User: How does a nanobody grip a surface made largely of proline- and glycine-rich loops, where many of the available polar groups belong to the backbone? The target is a RidA family protein from Pseudomonadota.

Target: MTTTVEYVNPPGLAPAQGLYSQLGLIRQGTPCLVAGQLAVGDAGEVVGVNDFAAQFARVFHNLKSTLEAAGGGCHSIAKMTTFLTSADSIPEFMRLRAELFPTLFPDGVYPPNTLLIISRLVKPEFMLEVEAVAAL

Starting nanobody: ELQLVESGGGLVQAGGSLTVSCAASGRTSNIQSIGWSRQAPGKERELVAGILRSGGTLYADTVKGRFTISRDNAKNTLYLQMNSLKPEDTAMYYCAAQVQESPGVFSSYWGQGTQVTVSG

This is the structural model for those sequences.
């Protein structure tokens, strides 16, 4: 009843199969557009050079910290967009997500996500970036 | 093993009203959303209205203001009140649900449908 974002699979549509939902429905709250999060350390350095798992962990840490600074949390996320620099990272992304996401989304429903492969991020050492739309 | 059974369809004159019902039985506690889709001859199915676990509702623009979806949790029954019916509302109306089988895994369940025919 007090949830600002609800993850929804509407009736009569093809069912979602995976760690996502068809919709992140914002019923109320202030829209919050979250800049793409990168594996940036506290001093601005690249964390986990050539280490996808370290970068994955840092990106979600930074995403969560950014949302918490605004008074929200991962439950505030309505949609994510995920950018990888190599298709070779997709299997590891899926494995790491399966381990992490149940802890971030304990109700067993997950926000929408779009995953794309791109040529390069702002620095060549970055292997993934995640941006989000949230509601606070 | 969720079972959905529709009833209440029939023939009605344009401008009239009709209520269709959907009785749900079996694993009703796992329903994450439930609602109505319709299919006219030669057309694709379209979502008409839905109720989310939160109680929030969804409506197609073509029926907004004319149709009302509601649910009686004690009877495990979903209702669609259809007012100001038009010949364009003629369709087979299906009850449909999304059921969470396990975290991140959903299945769709459908009833057999109930025919609504709007004449005139």
């Amino acid at each position: 009843m007090t949830t600002t974002v609800e993850y929804v699979n509407p009736p009569g549509l093809a069912p979602a199969q995976g760690l996502y939902s068809q919709l992140g429905l914002i019923r109320q709250g202030t829209p919050c557009l979250v800049a793409g999060q990168l594996a940036v350390g506290d001093a601005g350095e690249v964390v986990g050079v050539n280490d996808f798992a370290a970068q994955f962990a840092r990106v979600f840490h930074n995403l969560k910290s950014t949302l918490e600074a605004a008074g929200g949390g991962c439950h505030s996320i309505a949609k994510m967009t995920t950018f990888l620099t190599s298709a070779d990272s997709i299997p590891e992304f899926m494995r790491l997500r399966a381990e992490l996401f149940p802890t971030l989304f304990p109700d067993g429903v997950y926000p929408p996500n779009t995953l794309l492969i791109i040529s390069r991020l702002v620095k060549p050492e970055f292997m993934l970036e995640v941006e989000a739309v949230a509601a606070l | 093993e969720l079972q959905l059974v529709e009833s209440g369809g029939g023939l009605v004159q344009a401008g009239g009203s009709l209520t269709v019902s959907c009785a749900a039985s079996g694993r009703t506690s796992n329903i994450q959303s439930i609602g109505w889709s319709r299919q006219a001859p030669g057309k694709e199915r379209e979502l008409v209205a839905g109720i989310l676990r939160s109680g929030g509702t969804l409506y197609a623009d073509t029926v907004k203001g004319r149709f009302t979806i509601s649910r009686d949790n004690a009877k495990n029954t979903l209702y669609l009140q259809m007012n100001s019916l038009k010949p364009e509302d003629t369709a087979m109306y299906y009850c449909a649900a999304q059921v969470q089988e396990s975290p991140g895994v959903f299945s769709s369940y459908w009833g057999q449908g109930t025919q609504v025919t709007v004449s005139g």

Advisor: It can hydrogen-bond to that backbone and lay nonpolar groups against the proline rings. At the start, binder S33 and Q98 bond to target backbone between N9 and L13, while binder S33, L47 and A96 surround target P11. Numbering is sequential along each chain, not by an antibody scheme. All structures and outcomes here are computed, not measured.

User: What happens in the first trial, I34R in CDR1?

Advisor: Predicted affinity decreases. I34 only grazes target P11, and the arginine variant has no reliable pose, so contacts cannot explain the loss. The starting design remains the current lead.

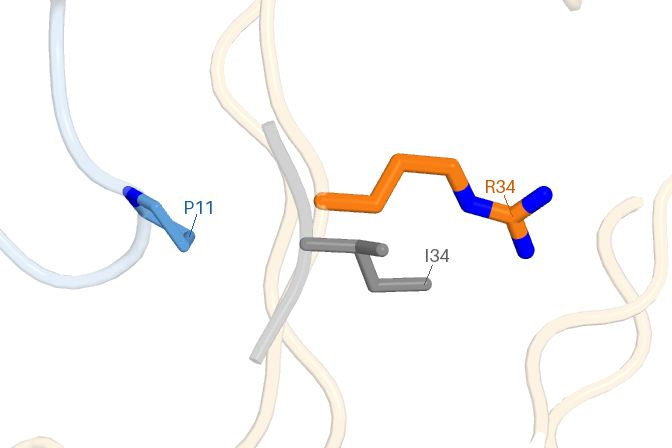
I34R beside target P11, with the old side chain gray, the new one orange and target residues blue. Only one of the repeated predictions is pictured each time, with dashes for its possible hydrogen bonds; the discussion ignores those that don't recur across predictions.

User: What about Q100R in CDR3?

Advisor: It scores below the current lead and is dropped. Q100 hydrogen-bonds to the backbone of target G108. The variant cannot be placed with confidence, but arginine's length or charge may suit this spot poorly.

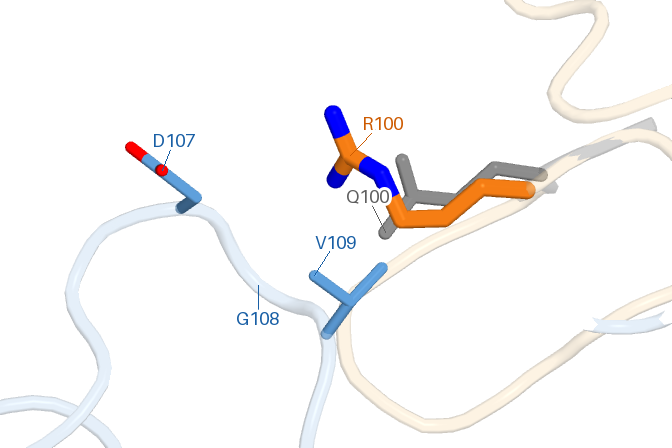
Q100R with target D107, G108 and V109.

User: How does G35Y in CDR1 fare?

Advisor: The modelled interaction gets much weaker, so glycine stays. G35 lies just within reach of target P11, and no dependable pose emerges with tyrosine. There may be no room for a ring where there was no side chain.

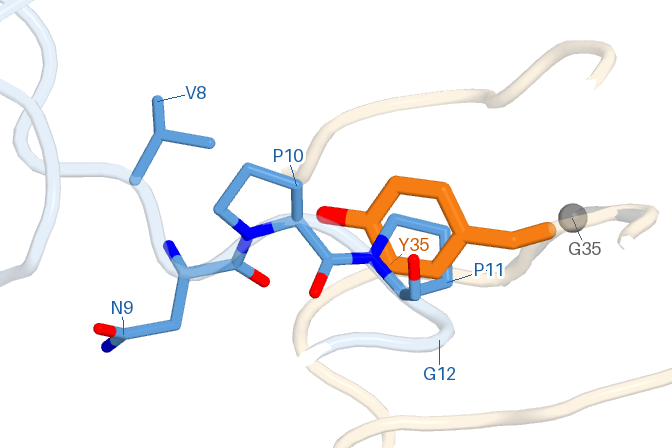
G35Y laid onto the earlier design's pose, with target V8 through G12.

User: And L58R in CDR2?

Advisor: Predicted affinity decreases sharply, and the replacement is discarded. L58 makes only glancing contact with target P10. With the variant's placement uncertain, that small contact does not account for so large a loss.

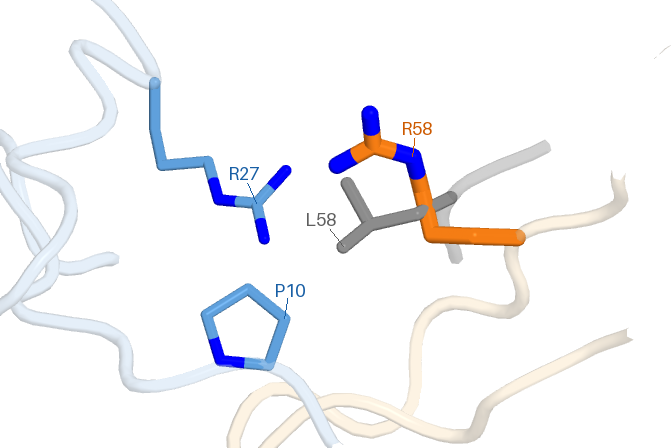
L58R with target P10 and R27.

User: What does V105N in CDR3 do?

Advisor: It scores about level with the current lead, which stays. Valine brushes target A16 and Q17, and asparagine makes no lasting contact, suggesting that neither side chain contributes much.

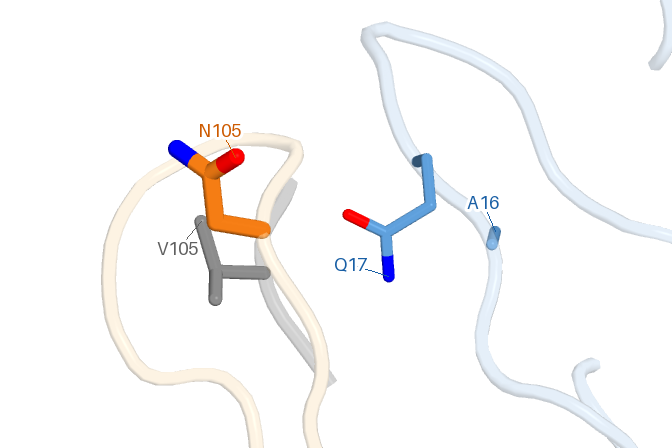
V105N with target A16 and Q17.

User: What comes of L58Y?

Advisor: The modelled interaction gets weaker, so leucine remains. Its light touch on target P10 gives way to an unresolved pose. Tyrosine and arginine are both larger and more polar than leucine, and either property could be the trouble.

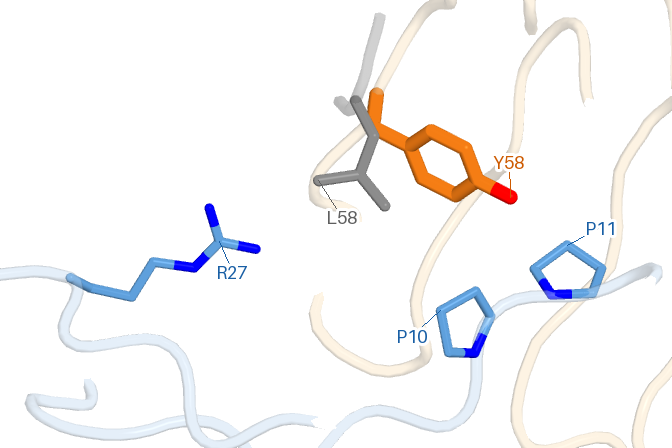
L58Y with target P10, P11 and R27.

User: How about G104E in CDR3?

Advisor: Predicted affinity is essentially unchanged, and glycine is retained. G104 makes backbone-to-backbone hydrogen bonds with target G18 and G108. Glutamate keeps the first, loses the second and rests against target G18 and L19. Elsewhere, binder F106 gains contact with target A16, while binder L52 loses contact with target E6. The gains and losses may cancel.

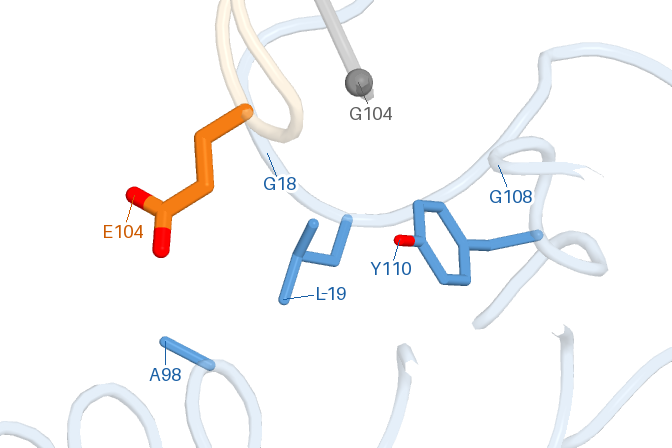
G104E with target G18, L19 and G108.

User: Where does Q100L land?

Advisor: It scores about the same as the current lead, which keeps its glutamine. Leucine gives up the hydrogen bond to the backbone of target G108 and only skims target D107, G108 and V109, while binder F106 gains contact with target N9. The lost bond may be worth little, or the new contact may offset it.

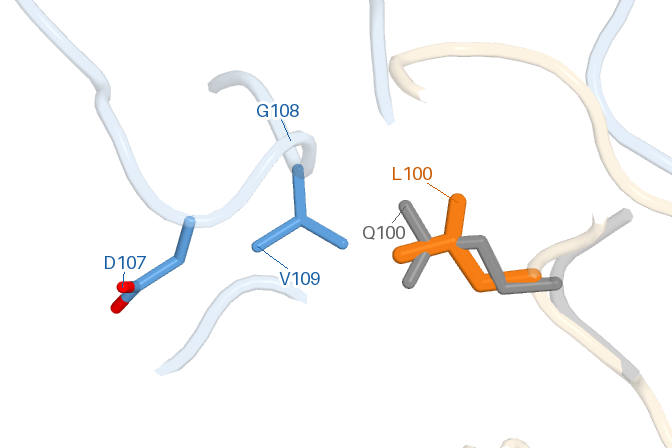
Q100L with target D107, G108 and V109.

User: What is the result of S54D in CDR2?

Advisor: This trial scores below the current lead and is set aside. S54 hydrogen-bonds to target E6. The variant has no trustworthy pose, but aspartate plausibly removes a hydrogen-bond donor and brings two negative charges together.

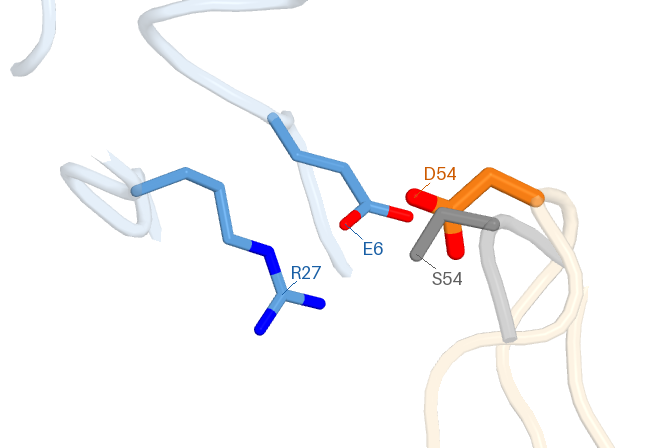
S54D with target E6 and R27.

User: And L52T, in the same loop?

Advisor: Predicted affinity increases, making this the current lead. Leucine lies against target strand residues E6 and V8. Threonine preserves both contacts and adds hydrogen bonds to target E6 and R27, while binder F106 gains contact with target P15. Having both a methyl and a hydroxyl probably suits this partly nonpolar, partly charged patch.

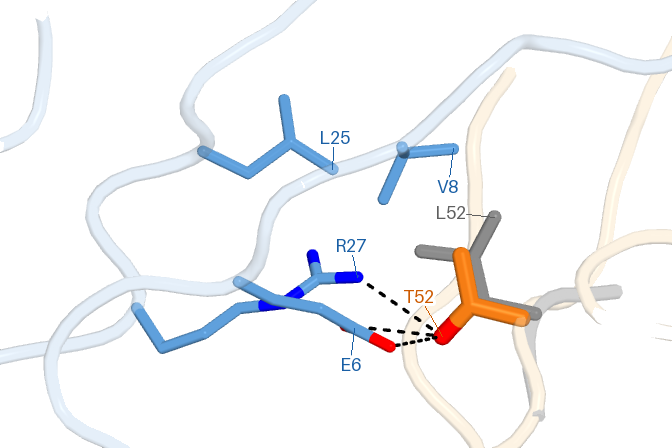
L52T with target E6, V8, L25 and R27.

User: What does T52Y do from there?

Advisor: The modelled interaction gets weaker, so threonine is kept. Tyrosine leans on target V8 and P10 but gives up the contacts with E6 and R27, and binder F106 leaves target P15. Tyrosine's hydroxyl likely sits too far out to stand in for threonine's.

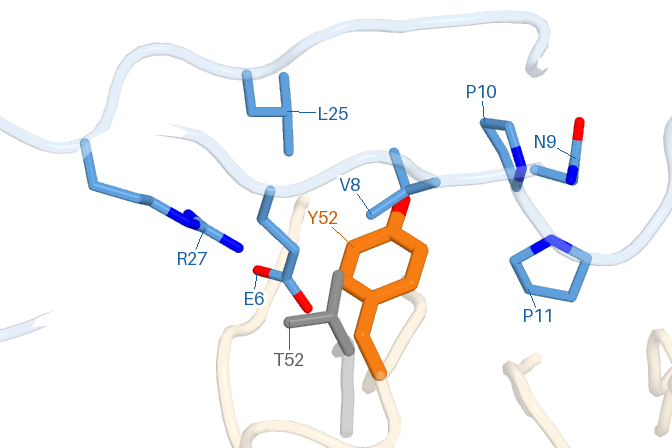
T52Y with target E6, V8, P10 and R27.

User: How does Q32H in CDR1 compare?

Advisor: It scores above the current lead and is carried forward with L52T. Glutamine bonds to the backbone of target Y7 and N9. Histidine keeps only the N9 bond but nestles against target N9 and V109. Binder F106 loses its contact with target P15 and its backbone bond to target Q17, so the new ring packing seems to outweigh several losses.

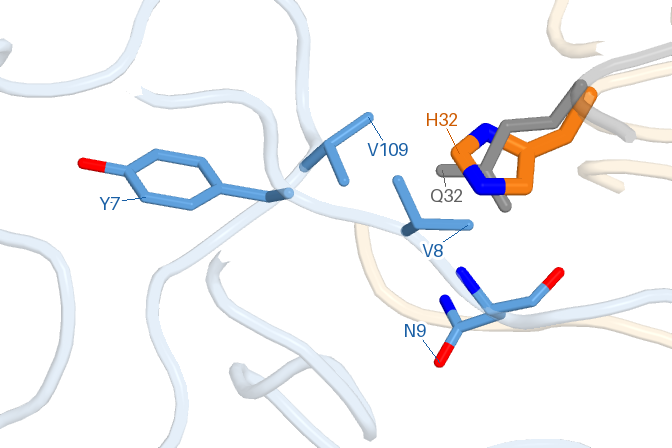
Q32H with target Y7, V8, N9 and V109.

User: What about Q98M in CDR3?

Advisor: Predicted affinity holds about steady, and the current lead stands. Q98 touches target N9 and P15 and bonds to the backbone of P10 and L13. Methionine retains only the P15 contact. Perhaps glutamine's bonds barely repay the cost of immobilizing a flexible polar side chain and stripping away its water.

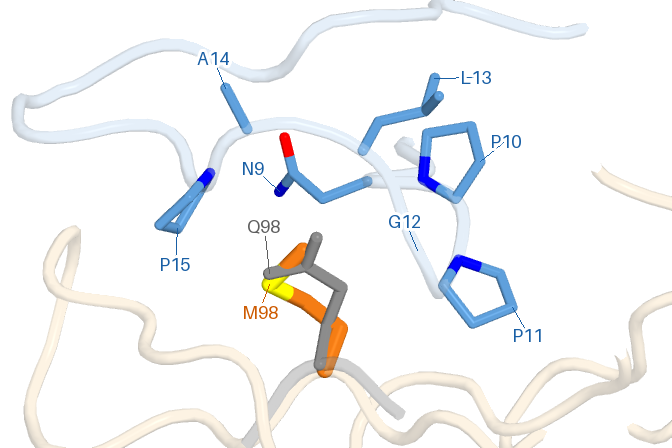
Q98M with target N9 through P15.

User: And Q98N?

Advisor: The modelled interaction gets stronger, and this replacement joins the current lead. Asparagine keeps the target P15 contact and bonds to the backbone of N9 and P10 instead of P10 and L13. Binder F106 regains target P15 and Q17, while binder A96 loses target P11 and binder S108 loses its bond to target L13. The shorter amide may fit the loop better, with less flexibility to give up.

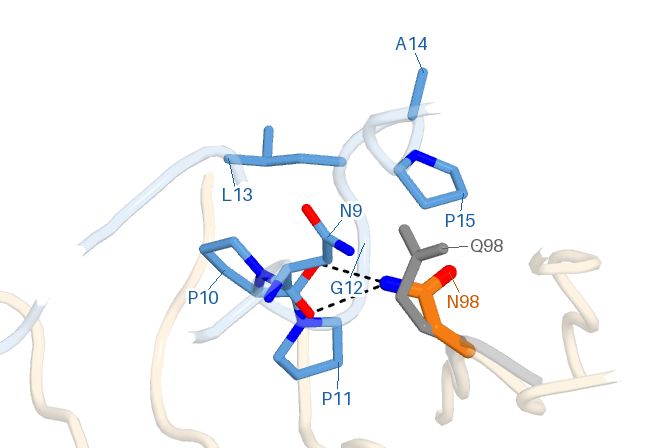
Q98N with target N9 through P15.

User: What happens with H32Y?

Advisor: It scores far below the current lead, so histidine stays. H32 bonds to target N9's backbone and sits against N9 and V109, whereas the tyrosine variant finds no convincing pose. The larger ring may crowd the site, and it lacks the side-chain NH that both glutamine and histidine offer.

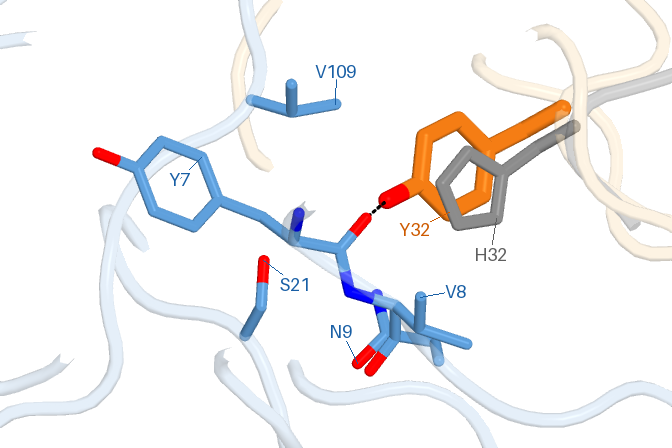
H32Y with target Y7, N9 and V109.

User: Which design is best overall?

Advisor: The one carrying Q32H, L52T and Q98N. It scores far above the start, and its predicted interface is moderately confident.

Final nanobody: ELQLVESGGGLVQAGGSLTVSCAASGRTSNIHSIGWSRQAPGKERELVAGITRSGGTLYADTVKGRFTISRDNAKNTLYLQMNSLKPEDTAMYYCAANVQESPGVFSSYWGQGTQVTVSG

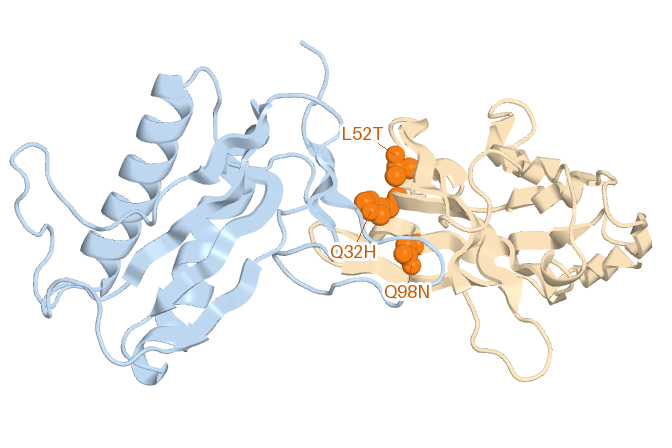
The final complex, with the target pale blue, the binder pale orange and the side chains that differ from the start as orange spheres.

User: What does this target want from a binder?

Advisor: The predictions favor compact side chains that both hydrogen-bond and pack: histidine at binder position 32 against target N9 and V109, threonine at 52 against target E6 and V8, and asparagine at 98 against target N9, P10 and P15. They also favor serine over aspartate at 54, facing target E6.

Around these, the modelled interface has binder S33 and L47 on target P11, binder W110 on target G12, and binder F106 on target P15. The binder's backbone adds hydrogen bonds from T57 to target R27, from G104 to target G18 and G108, and from F106 to target Q17. Binder positions 100, 104 and 105 each tolerate a replacement without clear gain.

The predictions argue against arginine at binder positions 34, 58 and 100, and against tyrosine at 32, 35, 52 and 58. They favor keeping G35 and L58 even though both scarcely reach the target, since a light contact need not mean spare room.